The target is a Halobacterial output domain-containing protein from Halobacteria, and the sequence here may be just one domain of it. Its binding site combines helical surface, loops and a short stretch of strand.

Target sequence: MSSVSNVVIRHRFDWSNTSPSSAIIAAIAAIENVNPMHLDLVLYRHIDPTALDTLVATDERIAVSFSLDDYLISIEGSDLTVRNR

Starting minibinder, 73 residues: MKLSKEEMKELMEIVKQIYGEELAKILEAIRKAFKKGAKVDIDELLEIFKEEFGYTEKEVRELREVVEIFKNN

Predicted complex (target, then binder):
């Protein structure tokens, strides 16, 4: 078995204080060292931010993953994981 | 199974009538996530629905069919 981890960021959040969509934007901005101002548009092309936030708010057992450009984004419980492909 | 835009709208209205607005809102969020290619664990999702809403096994099977339609559309 090969365990290849392309994890760039793995960070625990309190979703009652921070929305998953905002956390993703902040993470990508930090990874790429860019202004987050236009990243909401980038995120929207890959997932509906309101839908993502609604799903995670429903129950922490709901796990969501999706691709954002060359990143794989995962929300599992309190954890946001950003992986490179 | 692919549904037209109008057929999907009717399905969501039926879901709202049978299961209520709260569940319909959550299912709409799931549909939007699948439309963009997101992955959600369907078995875990249905177990959550059963636990939080108290659905019977028959209702859980019906909701599975709805979620599978979203995944394939």
């Amino acid at each position: 078995m090969s365990s290849v981890s392309n994890v760039v960021i793995r960070h625990r959040f309190d979703w009652s204080n921070t929305s998953p969509s905002s956390a993703i934007i902040a993470a990508i901005a930090a990874i790429e060292n860019v202004n987050p101002m236009h990243l909401d548009l980038v995120l929207y092309r890959h997932i509906d931010p309101t839908a993502l936030d609604t799903l995670v708010a429903t129950d922490e057992r709901i796990a969501v993953s999706f691709s954002l450009d060359d990143y794989l984004i995962s929300i599992e419980g309190s954890d946001l994981t950003v992986r490179n492909r | 199974m692919k549904l037209s835009k109008e057929e999907m709208k009717e399905l969501m209205e039926i879901v709202k009538q049978i299961y209520g607005e709260e569940l319909a809102k959550i299912l709409e969020a799931i549909r939007k996530a699948f439309k963009k290619g997101a992955k959600v664990d369907i078995d875990e999702l249905l177990e959550i629905f059963k636990e939080e809403f108290g659905y019977t096994e028959k209702e859980v099977r019906e909701l599975r069919e709805v979620v599978e339609i979203f995944k394939n559309n």

At the start, the binder's second helix meets the target around H46 to L55, the loop after it pairs with target S65, and the third helix lies against target D59, R61 and I62. Below, residues are the binder's unless marked as the target's. All structures and binding outcomes here are computed, not measured.

Q: In the third helix, E51 forms a salt bridge with target R61, while E52 sits near the like-charged target D59. How do E51H and E52R together change predicted affinity?

A: They probably leave it unchanged, so the starting design remains the current lead. H51 makes no lasting contact, and R52 hydrogen-bonds to the backbone of target T58. A loss and a gain may cancel.

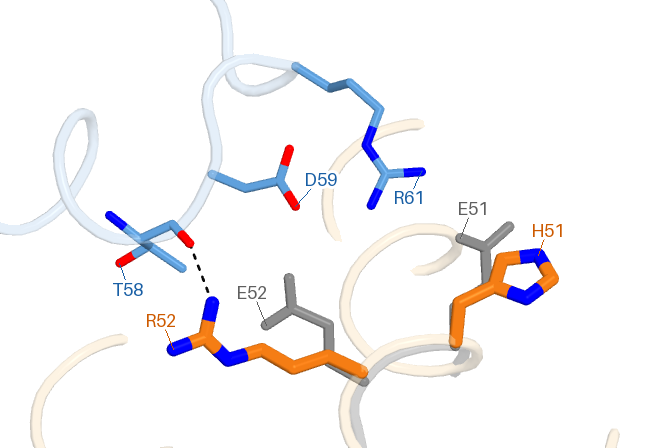
E51H and E52R near target T58, D59 and R61, with old side chains gray, new ones orange and target residues blue. Each close-up shows one of several predicted models, with close polar atoms joined by dashes; the text follows the consensus of the predictions, so the two can differ.

Q: Loop residue V40 grazes target I62, A63 and V64, and third-helix I48 rests against target D59, R61 and I62. Would V40I with I48V make a stronger or a weaker candidate?

A: Stronger, the prediction suggests, and both mutations are carried forward. I40 also brushes target L55, while V48 keeps the same partners. The nonpolar fit may be better, though this step cannot divide the credit.

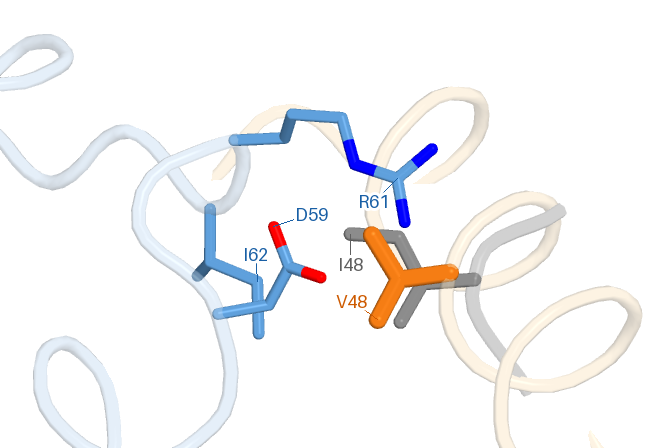
I48V beside target D59, R61 and I62.

Q: Third-helix E44 leans on target R61, the salt-bridge partner of E51. Is a variant with E44L and E51K a poorer binder than the current lead?

A: Yes, it is predicted to be far poorer, with no reliable placement on the target. Removing two acids and adding a positive charge near an arginine is a plausible cause.

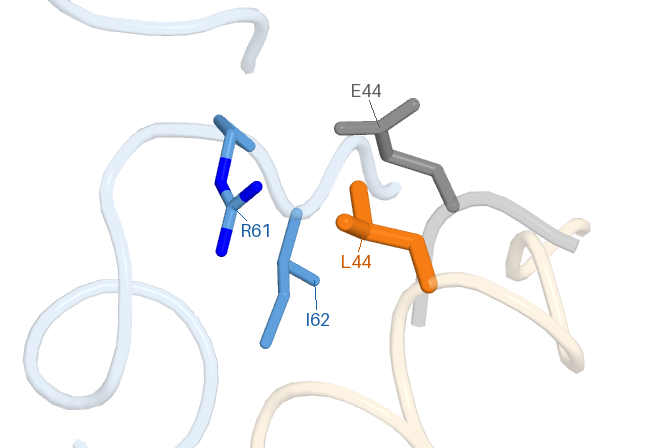
E44L beside target R61 and I62.

Q: A38, in the loop, lightly contacts target I47, V64, S65 and F66. What happens to binding if we go with A38L?

A: Predicted binding gets much weaker, and no convincing complex emerges. There is probably too little room for leucine among those target residues.

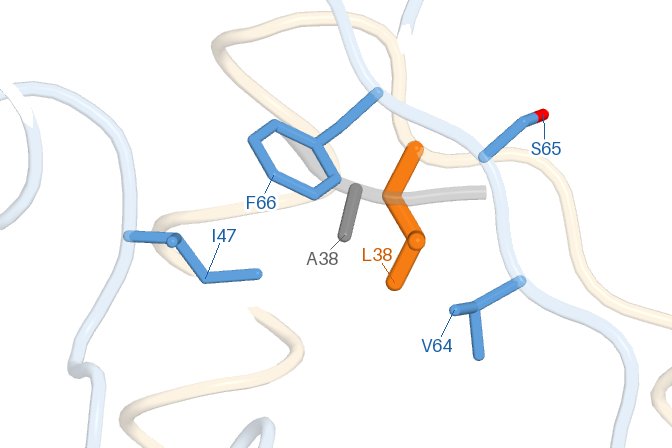
A38L with target I47, V64, S65 and F66.

Q: Loop residue K39 shares a backbone-to-backbone hydrogen bond with target S65. Does K39R cost us anything in binding?

A: No, modelled binding holds about level, and the current lead keeps K39. Arginine makes the same bond, presumably because the side chain takes no part in it.

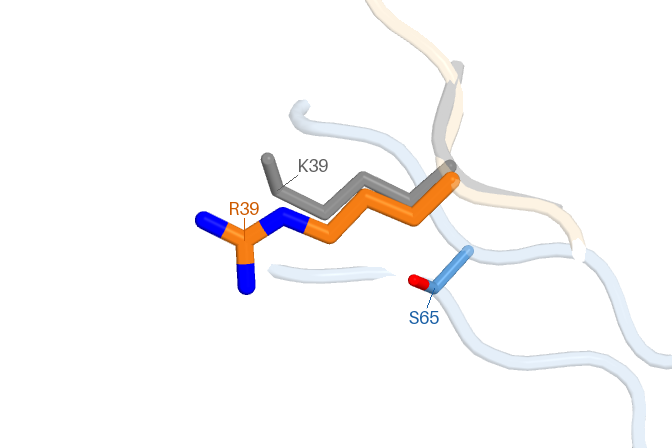
K39R beside target S65.

Q: Second-helix I26 sits against target T58, and K39 pairs with the backbone of target S65. How do I26A and K39E change affinity?

A: They are predicted to lower it sharply, leaving the binder's position uncertain. Alanine may give up useful packing, or glutamate may be unwelcome on an acidic target; the two effects cannot be separated here.

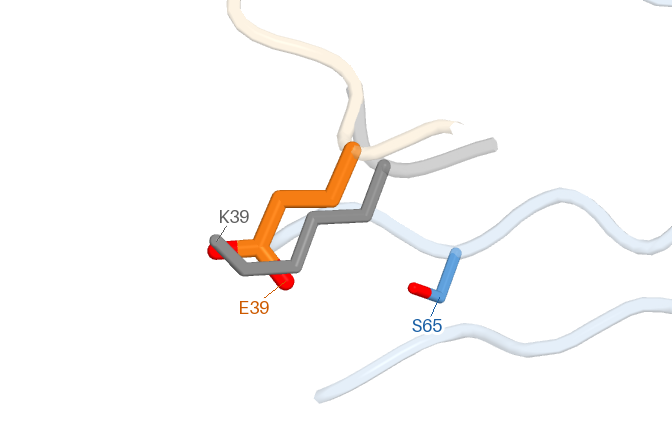
K39E beside target S65.

Q: A29, in the second helix, nestles against target A51, T54 and L55. Would the A29G variant be a stronger or a weaker candidate?

A: Much weaker by prediction, with no dependable binding arrangement. Glycine removes a methyl group that probably fills this small patch, and it may also loosen the helix.

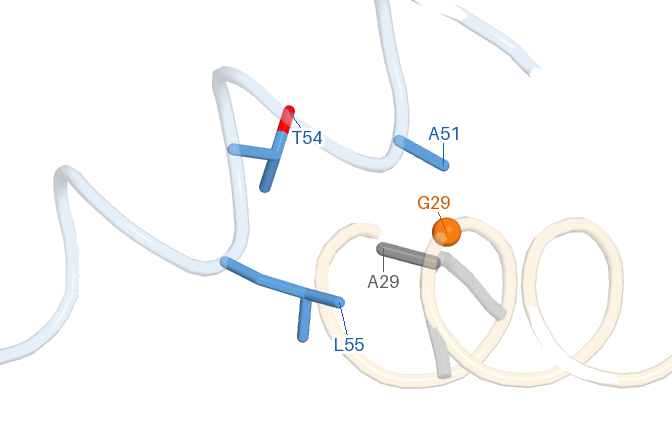
A29G facing target A51, T54 and L55.

Q: E51 pairs its charge with target R61. Is the E51W variant a poorer binder than the current lead?

A: Yes, it is expected to be poorer. Tryptophan lies against target R61, but that contact apparently does not repay the lost salt bridge. In the first step, R52 may have masked a similar loss.

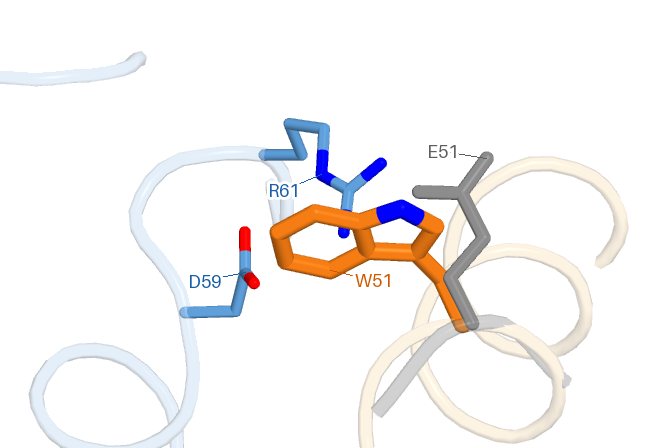
E51W near target D59 and R61.

Q: In the third helix, L45 presses on target I62, and E52 touches target D59 despite their matching charges. What happens if we go with L45P and E52K?

A: Computed binding gets weaker. K52 hydrogen-bonds to the backbone of target T58, but P45 has no stable contact, E44 leaves target R61, and V48 leaves target I62. Proline probably distorts the helix, though its effect is not isolated.

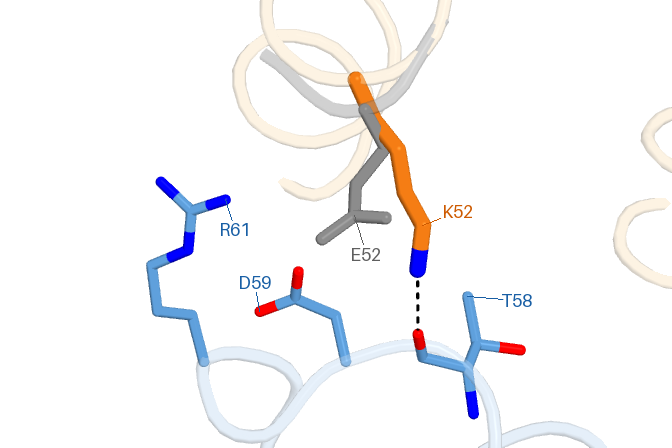
E52K near target T58, D59 and R61.

Q: E44 lies against target R61. Does E44I cost us anything in binding?

A: No, it brings a large predicted gain and joins the current lead. I44 still contacts target R61, and a nonpolar side chain may better suit the arginine's hydrocarbon stem. The earlier variant with leucine here may have suffered from its accompanying E51K, or from leucine's different shape.

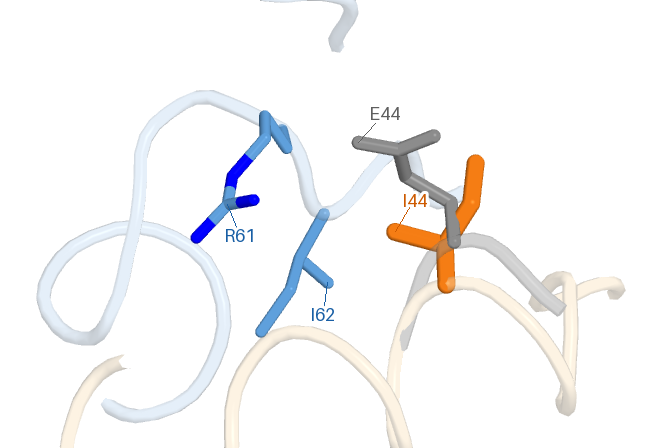
E44I beside target R61 and I62.

Q: In the current lead, loop residue I40 rests on target V64. How does I40Y change affinity?

A: It probably lowers it greatly, as the prediction finds no trustworthy fit. Tyrosine's ring and hydroxyl may be too much for this nonpolar space.

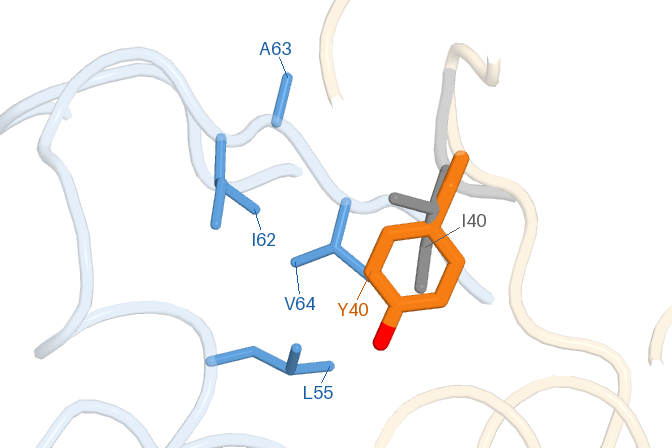
I40Y with target L55, I62, A63 and V64.

Q: V48 sits against target D59, R61 and I62. Would V48I, which restores the starting residue, make a stronger or a weaker candidate?

A: Weaker, as modelled, so V48 stays. Isoleucine has the same partners, so the contacts do not explain the difference, though its extra carbon may crowd them. This suggests that I48V contributed in the second step.

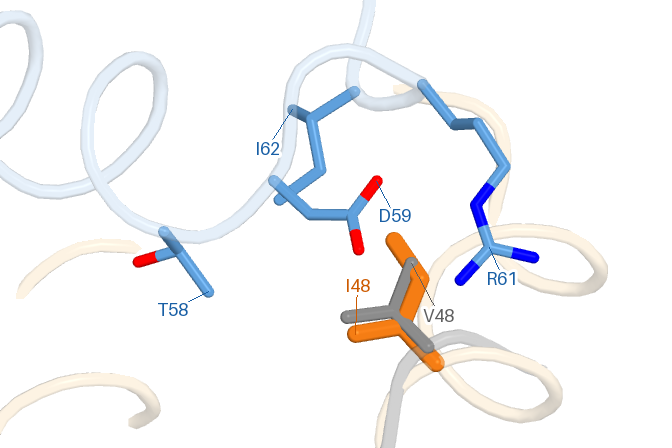
V48I with target T58, D59, R61 and I62.

Q: Second-helix K25 skims target T54, while E52, still near target D59, now forms a salt bridge with target R61. Is a variant with K25G and E52D a poorer binder than the current lead?

A: No, it is predicted to be better, and both mutations are kept. G25 has no persistent contact, D52 retains the glutamate's interactions, and K32 gains a salt bridge with target D48. A small shift in seating may be responsible, but neither mutation can be credited alone.

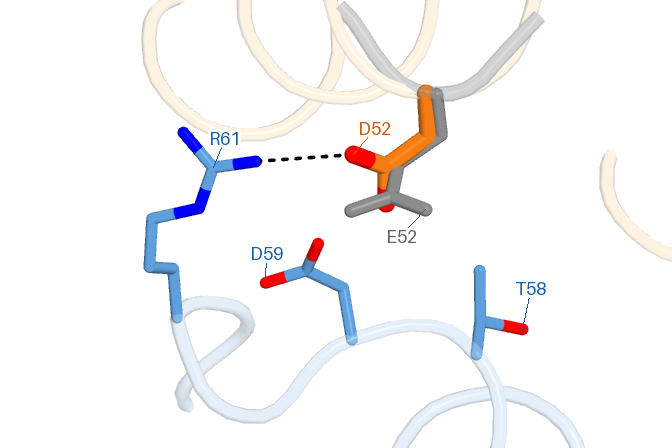
E52D near target T58, D59 and R61.

Q: A38 makes only glancing contact with target I47, V64, S65 and F66. What happens to binding if we go with A38G?

A: It gets much weaker in the prediction. G38 brushes only target S65 and F66. Although I40 gains contact with target L55 and V48 with target R61, K32 loses its salt bridge to target D48 and its contact with target A51, and K36 loses its hydrogen bond to the backbone of target R45. Taken with A38L, this suggests that alanine is a closely sized spacer that helps seat the second helix.

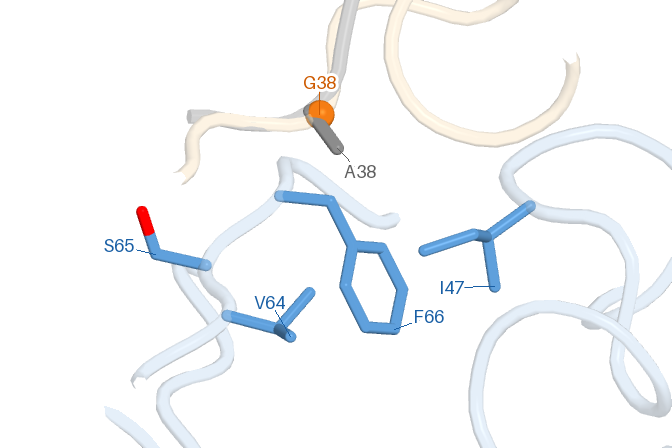
A38G with target I47, V64, S65 and F66.

Q: K39 holds target S65 through its backbone. Does K39S cost us anything in binding?

A: No real cost is predicted, and the current lead stays as it is. S39 keeps the bond, although K36 loses its own to the backbone of target R45. Again, the backbone seems to matter most at position 39.

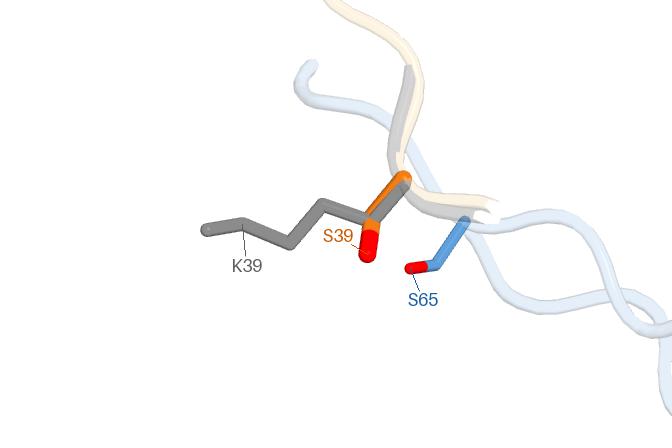
K39S beside target S65.

Q: I40 makes a nonpolar contact with target V64. How does I40K change affinity?

A: It is expected to lower it steeply, and no clear bound arrangement is found. Lysine probably puts a charge among nonpolar side chains, so I40 stays.

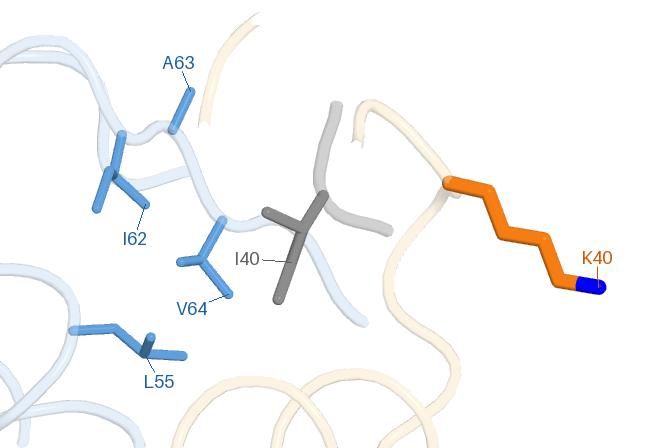
I40K, laid onto the earlier design's pose, with target L55, I62, A63 and V64.

The best design overall carries K25G, V40I, E44I, I48V and E52D. It is predicted to bind far better than the start, with a confidently modelled interface.

Final sequence: MKLSKEEMKELMEIVKQIYGEELAGILEAIRKAFKKGAKIDIDILLEVFKEDFGYTEKEVRELREVVEIFKNN

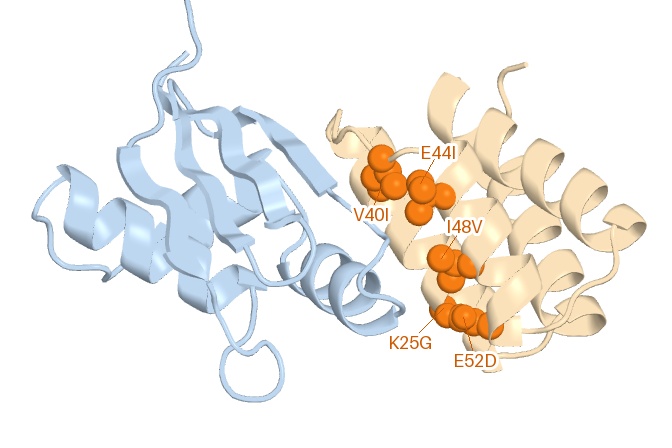
The whole final complex, with the target pale blue, the binder pale orange and side chains that differ from the start as orange spheres.

For this target, the predictions favor a second helix with alanine at 29 against target A51, T54 and L55. Nearby, I30 meets target L55, K32 pairs with target D48, and K36 hydrogen-bonds to the backbone of target Y44 and R45, though these three are never varied. In the loop, they favor alanine at 38 and a medium, branched nonpolar residue at 40. Position 39 bonds through its backbone and accepts lysine, arginine or serine.

Along the third helix, they favor isoleucine at 44, leucine at 45 and the smaller valine at 48 against the target's D59 to I62 loop, with acids at 47, 51 and 52 around target R61. They argue against glycine at 29 or 38, extra bulk at 38, tyrosine or lysine at 40, trading the acid at 51 for tryptophan and, less certainly, proline at 45.